# Edits to a nanobody against a Flavobacteriaceae DUF4440 protein

The target was a DUF4440 domain-containing protein from Flavobacteriaceae.

Target sequence: MLDVSKEEPFVELINKQLTTKKRCVLAKNPGLPIKDSHPYIIEDGSSYRIEDIEIIKEIPLASNFTIQSVELHKGAVSGATICYVFGSITLENETYPFCVSWGRKNAIENSNWVFPQSFWQEKEYDQEFSLPEL

Starting nanobody, numbered sequentially along the chain: QVQLQESGGGLVQAGGSLRLSCAASGSTDNILLMGWYRQAPGKEREFVATIFDSGWAIYADSVKGRFTISRDNAKNTVYLQMNSLKPEDTAVYYCAVRLPPKTPESSSPLYWGQGTQVTVSS

Computed backbone of the complex, before any changes:
């Protein structure tokens, strides 16, 4: 694990009030959380199945949340490096610490980072990422 | 604590339409989502559609454009309008509802109906 919260562009996100740009759901992580302190996930509606994940709440468009840290982790099976975002969202007076996978770099030589558009972005970044190796 | 009563199944010709209903009763305050699943003989149960209390609806790709889910929150009833039916839509259709968890740590209960048969003949 490597904390990259102070790297550009992630440093601009840390501890800012952000808003959701699409409808999504708050759910319990169906697997083993990256951190026990962040057991919830956020999924968009295109990829969820209600019998496969325990949906807690709908997250309305323009809901407020914060990101506290951004970390790189190496996948045990894939060997890919995954960029995880750790944050919190308050819904109906309850605060939910969440972890969401965002960026990926495959294990093959000369692969590039890919950061898809996430739920807080109007569109994905159009820049190349050069991040530390694990 | 939640009872689900499905209705509206039956036999219909290919290209026809059916409307399924499912009424929820019992401890039904704040039903988070209501939905429909189906199971054909020899296959696993599959997702058809779900709708949140807000009216946000999500569909399986196989039914988009042909099926419409709706709900009446005052009656705690969910509907599935099925148009342009095909023989591969033949299945037992199950209603399901999920209640919100009472606390962040507690489980979000999922309840299932007994199912209603839909048969589409060619």
């Amino acid at each position: 694990m490597l904390d990259v919260s102070k790297e550009e562009p992630f440093v601009e996100l840390i501890n800012k009030q952000l808003t959701t740009k699409k409808r999504c759901v708050l759910a319990k992580n169906p697997g083993l959380p990256i951190k026990d302190s962040h057991p919830y996930i956020i999924e968009d509606g295109s990829s969820y199945r209600i019998e496969d994940i325990e949906i807690i709440k709908e997250i309305p468009l323009a809901s407020n949340f914060t990101i506290q840290s951004v970390e790189l982790h190496k996948g045990a099976v894939s060997g890919a490096t995954i960029c995880y975002v750790f944050g919190s969202i308050t819904l109906e007076n309850e605060t939910y610490p969440f972890c969401v996978s965002w960026g990926r770099k495959n294990a093959i030589e000369n692969s590039n980072w890919v950061f898809p558009q996430s739920f807080w972005q109007e569109k994905e970044y159009d820049q190349e990422f050069s991040l530390p190796e694990l | 604590q939640v009872q689900l009563q499905e209705s509206g199944g039956g036999l219909v010709q290919a290209g026809g339409s059916l409307r399924l209903s499912c009424a929820a009763s019992g401890s039904t305050d704040n039903i988070l989502l209501m939905g429909w699943y189906r199971q054909a003989p020899g296959k696993e149960r599959e997702f058809v559609a779900t709708i949140f209390d807000s009216g946000w609806a999500i569909y399986a790709d196989s039914v988009k454009g042909r099926f419409t889910i709706s709900r009446d929150n005052a009656k705690n009833t969910v509907y599935l309008q099925m148009n342009s039916l095909k023989p591969e839509d033949t299945a037992v259709y199950y209603c399901a509802v999920r209640l919100p968890p009472k606390t962040p740590e507690s489980s979000s209960p999922l309840y299932w109906g007994q199912g209603t048969q839909v048969t589409v003949s060619s």

All structures and binding outcomes described here were computed predictions, not experimental measurements.

## Thr50→Met and Ser108→Asn

The modeled complex suggested that Thr50→Met in CDR2 and Ser108→Asn in CDR3 together tightened binding relative to the starting design. Asn108 kept a backbone hydrogen bond to target Glu54 and added a bond to the backbone of Ile55, plausibly because its amide reaches farther than a serine hydroxyl. Met50 only grazed target Ile50 and Ile55. Neither edit was tested alone, and both entered the baseline, the best design so far.

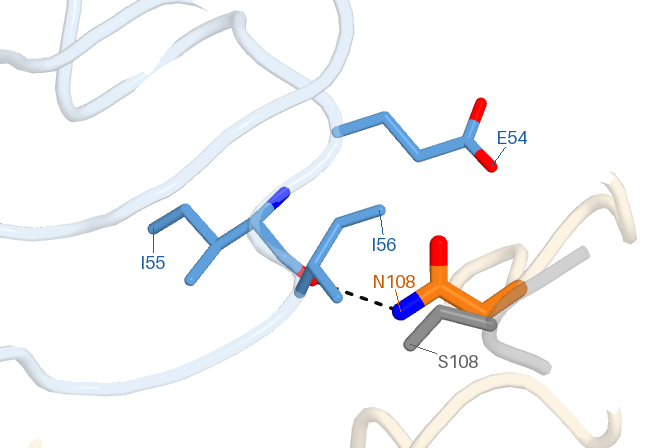
Ser108→Asn beside target Glu54, Ile55 and Ile56, with the old side chain gray, the new one orange and target residues blue. Throughout, dashed lines are the polar contacts of just the one model drawn; the discussion ignores those that don't recur across predictions.

## Met50→Phe, Ile58→Arg and Glu105→Leu

Introducing Met50→Phe and Ile58→Arg in CDR2 with Glu105→Leu in CDR3 gave looser predicted binding than the baseline. Phe50 settled against Ile50 in a target helix, while Arg58 left that residue for target Gly45 and Ser46. Leu105 added contact with target Pro39 and Tyr40. A charge near a hydrophobic patch may have outweighed these gains, but the contacts did not establish a cause.

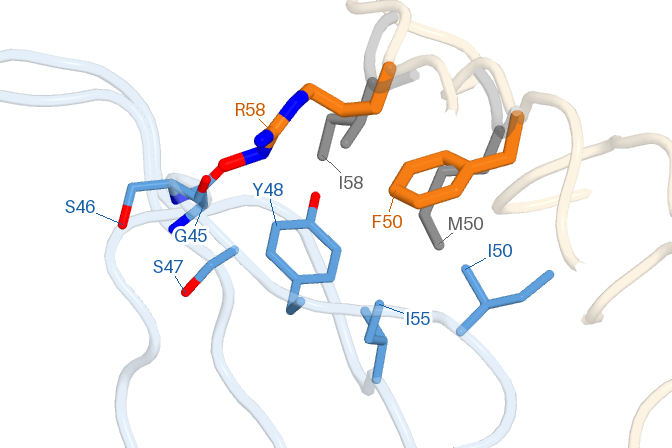
Ile58→Arg and Met50→Phe near target Gly45, Ser46 and Ile50.

## Leu32→Val, Ser54→Asn and Pro104→Phe

The Leu32→Val, Ser54→Asn and Pro104→Phe variant, edited in each CDR, was predicted to bind far less tightly than the baseline and could not be placed reliably. Leu32 had lain along target Ile55, Ile56 and Lys57, Ser54 had hydrogen-bonded to target Arg23 and Glu58, and the Pro104 backbone had bonded to target Tyr40. Valine may have been too short, or asparagine too large for the serine's polar site.

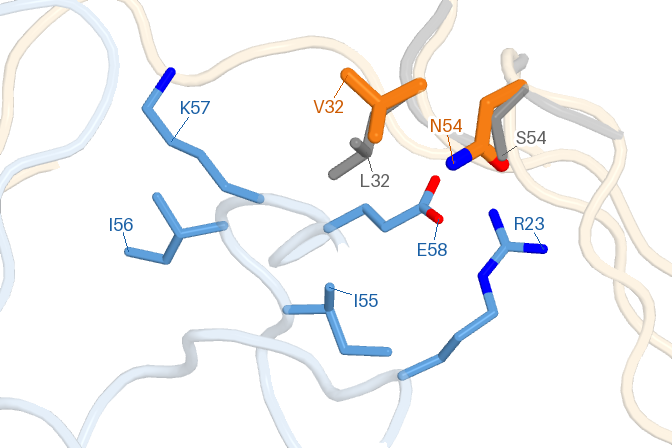
Leu32→Val and Ser54→Asn laid onto the baseline pose, near target Arg23 and Ile55 to Glu58.

## Leu33→Val, Phe52→Tyr and Pro104→Ile

With Leu33→Val in CDR1, Phe52→Tyr in CDR2 and Pro104→Ile, the nanobody was a worse predicted binder than the baseline, and its pose shifted. Residue 33 moved from target Ile55 to Ile50, and Ile104 rested against target Tyr40 without the earlier backbone bond. Tyr52 traded contact with target Glu58 for a hydrogen bond to the Gly45 backbone. Nearby, binder Trp56 lost its packing against target Cys24 and Val25, a possible source of the decline.

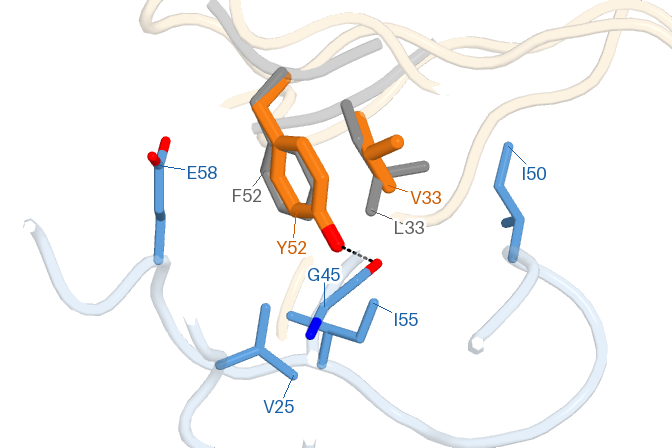
Phe52→Tyr and Leu33→Val among target Val25, Gly45, Ile50, Ile55 and Glu58.

## Phe52→Tyr and Ser107→Gln

Modeling suggested that Phe52→Tyr with Ser107→Gln in CDR3 greatly loosened binding versus the baseline. Residue 107 made only glancing contact in either form. Tyr52 again bonded to the backbone of target Gly45, and binder Trp56 again lost target Cys24 and Val25. The repetition implied that the added hydroxyl disturbed the neighboring aromatic packing, although it did not explain the larger loss here.

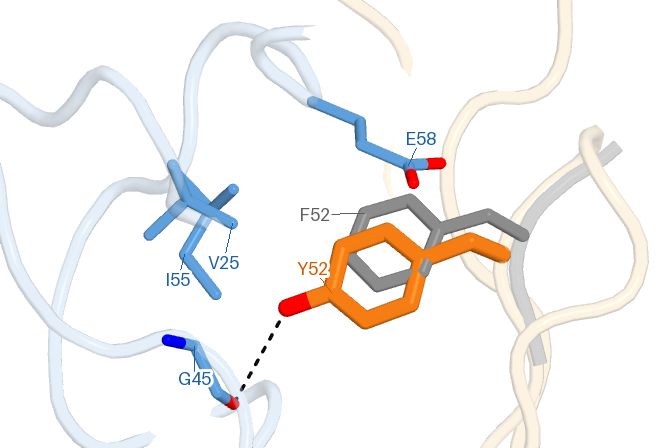
Phe52→Tyr with target Val25, Gly45, Ile55 and Glu58.

## Ser54→Trp, Arg98→Tyr and Pro104→Tyr

When Ser54→Trp was introduced with the CDR3 edits Arg98→Tyr and Pro104→Tyr, predicted binding fell far below the baseline, and no dependable pose emerged. Arg98 had bonded to the backbone of target Ile53 and leaned on Ile55. At binder position 54, a bulky indole probably could not reproduce the small hydroxyl's bonds to target Arg23 and Glu58.

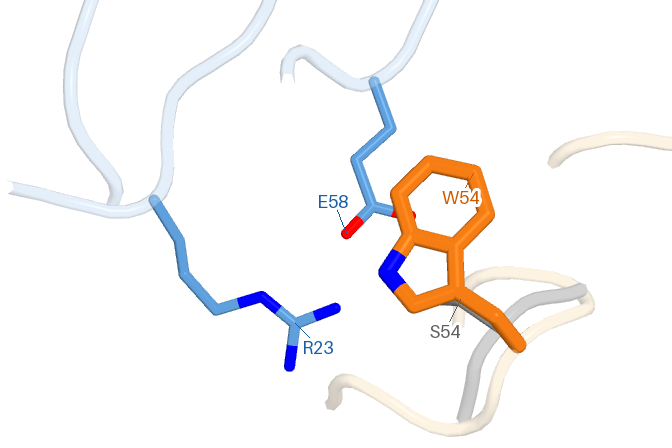
Ser54→Trp laid onto the baseline pose, beside target Arg23 and Glu58.

## Phe52→Tyr, Ser54→Val and Asn108→Arg

The Phe52→Tyr, Ser54→Val and Asn108→Arg variant was computed to bind much less tightly than the baseline, and its placement was uncertain. Valine has no side-chain group to hydrogen-bond with target Arg23 or Glu58, and arginine may have forfeited the asparagine's bond to target Ile55. Tyr52 could also have contributed.

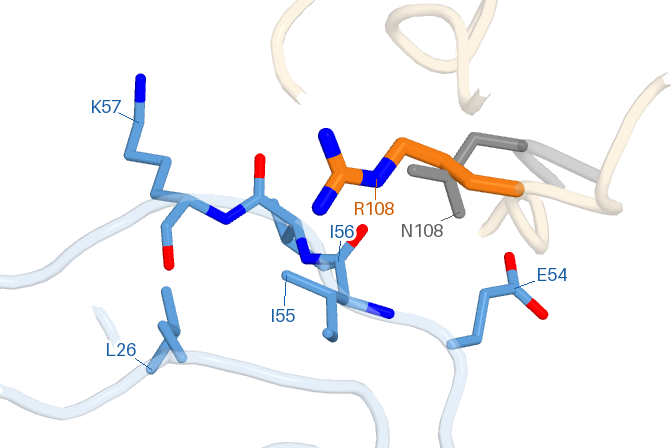
Asn108→Arg laid onto the baseline pose, near target Leu26 and Glu54 to Lys57.

## Leu32→Gly, Leu33→Ser and Ser54→Met

The variant carrying Leu32→Gly, Leu33→Ser and Ser54→Met was a far worse predicted binder than the baseline, with no trustworthy pose. Both CDR1 leucines had covered target Ile55, and glycine and serine offer little nonpolar surface in their place. The Ser54 hydroxyl was also removed, so lost packing and lost hydrogen bonds were both plausible causes.

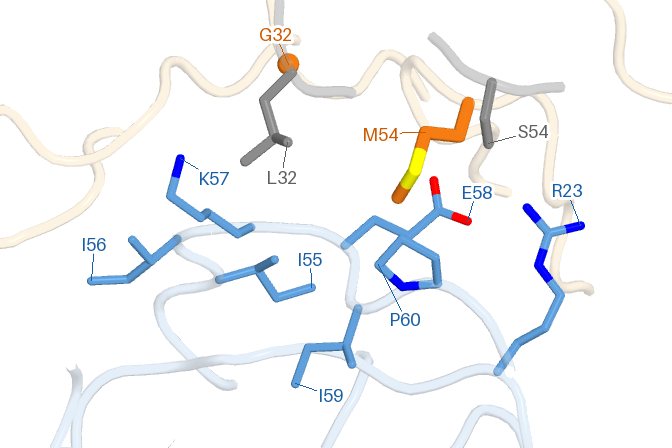
Ser54→Met and Leu32→Gly laid onto the baseline pose, near target Arg23 and Ile55 to Pro60.

## Trp56→Glu and Pro101→Phe

The modeled complex indicated that Trp56→Glu in CDR2 with Pro101→Phe in CDR3 sharply weakened binding versus the baseline. Trp56 had spanned target Arg23, Cys24, Val25, Gly45 and Glu58, whereas glutamate found no stable partner. The nanobody adopted a different pose, with residue 101 leaving target Ile56 for a patch including Val25, Asp44 and Ile55. That new packing apparently could not replace the broad indole surface.

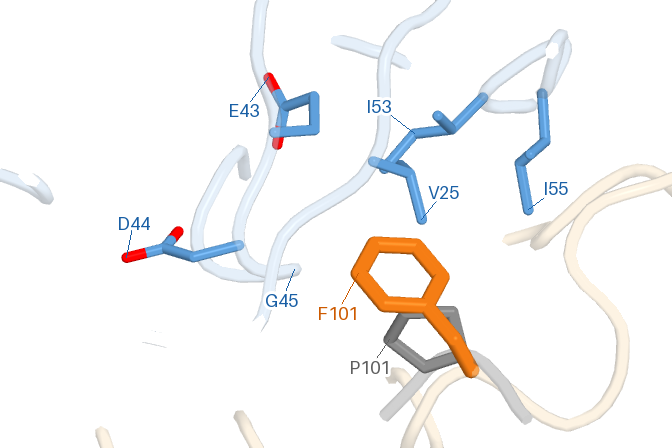
Pro101→Phe near target Val25, Asp44 and Ile55, with the old binder laid onto the new pose.

## Asp53→Thr, Ser106→Gly and Leu110→Ile

Introducing Asp53→Thr in CDR2 with Ser106→Gly and Leu110→Ile in CDR3 gave tighter predicted binding than the baseline. Asp53 had held a negative charge close to target Glu58, and neutral threonine probably relieved that repulsion despite making no lasting contact. Gly106 kept the backbone bond to target Lys28, and residue 110 remained without a steady partner. Elsewhere, binder Phe52 and Trp56 gained contact with target Ile50, while binder Arg98 lost its packing against target Ile55. The three edits, whose effects could not be separated, were carried into the new baseline.

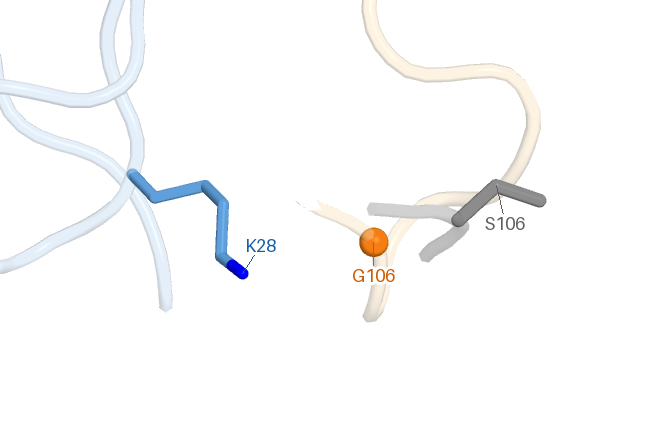
Ser106→Gly beside target Lys28.

## Phe52→Asp, Trp56→Glu and Pro100→Glu

The Phe52→Asp, Trp56→Glu and Pro100→Glu variant was predicted to bind far less tightly than the new baseline and had no reliable pose. Both aromatic rings had contacted target Val25, Ile50 and Glu58, while Pro100 in CDR3 had only brushed target Ile55 and Ile56. The carboxylates likely sacrificed hydrophobic packing and restored repulsion near target Glu58.

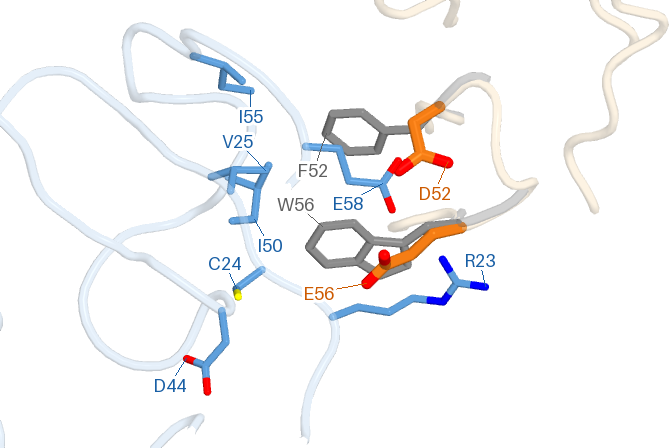
Trp56→Glu and Phe52→Asp laid onto the baseline pose, near target Val25, Ile50 and Glu58.

## Trp56→Tyr and Pro101→Thr

With Trp56→Tyr and Pro101→Thr, the nanobody was a much worse predicted binder than the baseline and could not be positioned with confidence. Tyrosine, although aromatic, may have been too small to cover the tryptophan's site on target Arg23, Cys24, Val25, Ile50 and Glu58. Losing the rigid proline against target Ile56 could also have mattered.

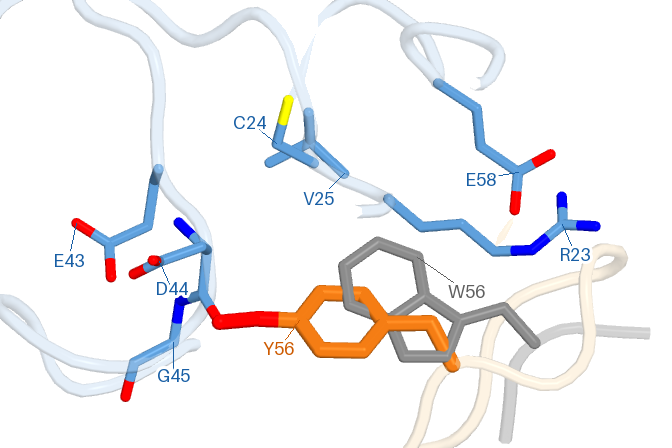
Trp56→Tyr near target Arg23, Cys24, Val25 and Glu58.

## Trp56→Tyr and Gly106→Asp

Modeling suggested that Trp56→Tyr with Gly106→Asp greatly loosened binding versus the baseline. In a different pose, Tyr56 lay against target Val25, Ile55 and Lys57 and bonded to the Glu58 backbone, giving up Arg23, Cys24 and Ile50. Asp106 lost the backbone bond to target Lys28. Either edit could have driven the rearrangement.

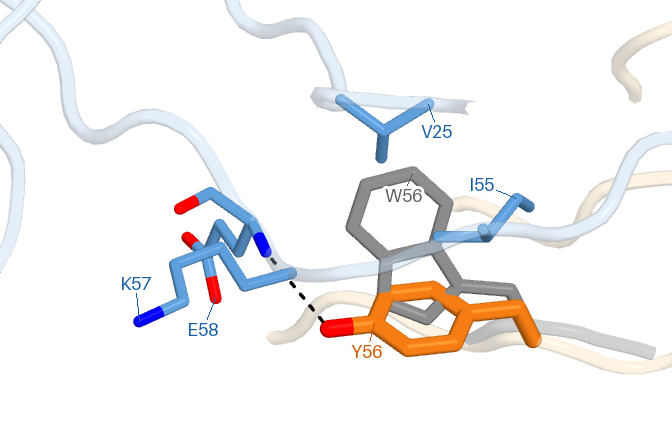
Trp56→Tyr near target Val25, Ile55, Lys57 and Glu58, with the old binder laid onto the new pose.

## Arg98→Trp and Pro104→Tyr

When Arg98→Trp and Pro104→Tyr were introduced, predicted binding held about steady, and the baseline was retained. Trp98 lost the bond to the backbone of target Ile53, and binder Glu105 lost its bond to target Lys28. Where proline had only skimmed the surface, Tyr104 nestled against target Lys28, Pro39 and Tyr40 and hydrogen-bonded to the first two. The gains and losses may have canceled.

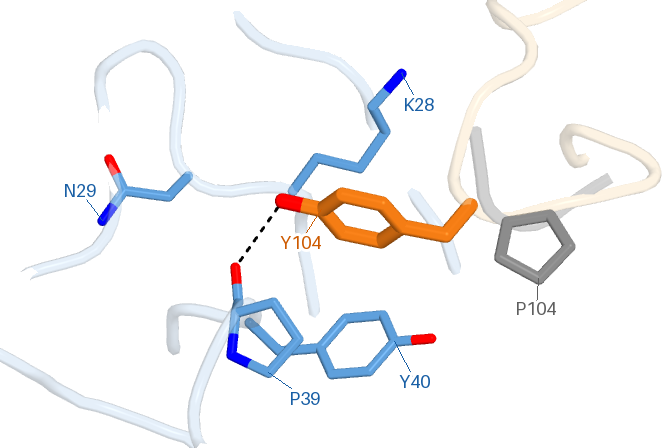
Pro104→Tyr with target Lys28, Asn29, Pro39 and Tyr40.

## Trp56→Tyr, Pro100→Ile and Pro104→Trp

The Trp56→Tyr, Pro100→Ile and Pro104→Trp variant was computed to bind far less tightly than the baseline, leaving its pose unresolved. Both prolines had made only marginal contact, although replacing them may have altered the shape of CDR3. Loss of the indole was a likelier cause, since every variant lacking Trp56 fared far worse.

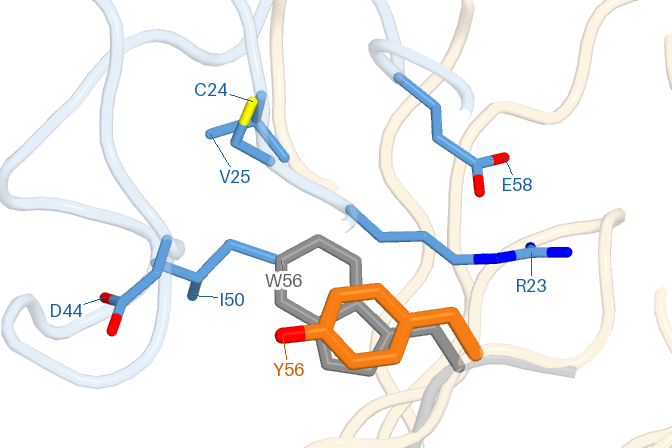
Trp56→Tyr near target Arg23, Cys24, Val25, Ile50 and Glu58.

## Final design and target preferences

The best design combined Thr50→Met, Asp53→Thr, Ser106→Gly, Ser108→Asn and Leu110→Ile. It had a confidently modeled interface and was predicted to bind far better than the starting nanobody.

Final sequence: QVQLQESGGGLVQAGGSLRLSCAASGSTDNILLMGWYRQAPGKEREFVAMIFTSGWAIYADSVKGRFTISRDNAKNTVYLQMNSLKPEDTAVYYCAVRLPPKTPEGSNPIYWGQGTQVTVSS

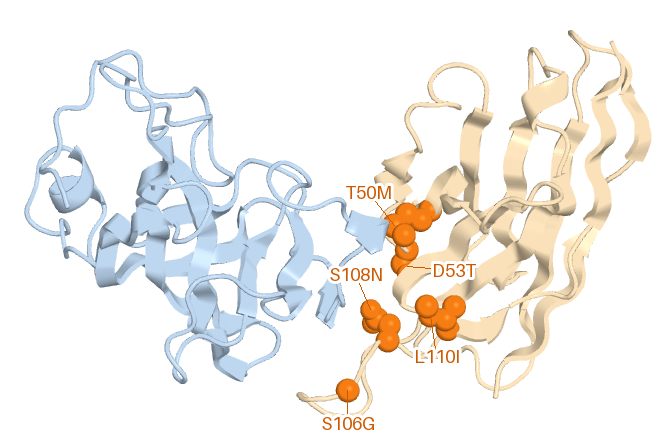
The final complex, with the target pale blue, the binder pale orange and side chains that differ from the start as orange spheres.

The predictions favored a CDR2 with Phe52 and Trp56 over target Val25 and Ile50, a small hydroxyl at position 54 bonding to target Arg23 and Glu58, and a neutral residue at position 53. Around this core they favored nonpolar side chains, with binder Leu32, Ile58 and Pro101 against target Ile55, Ile50 and Ile56, respectively. In CDR3, the preferred design bonded to target Lys28 through the backbone of residues 105 and 106, and to target Glu54 and Ile55 through Asn108. Binder positions 98 and 104 tolerated one paired change to aromatics.

The predictions disfavored acidic side chains near target Glu58, smaller replacements for the CDR1 leucines, and every tested replacement of binder Phe52, Ser54 or Trp56, even tyrosine for either ring. Because all edits were made in combination, these preferences for individual positions remained inferences.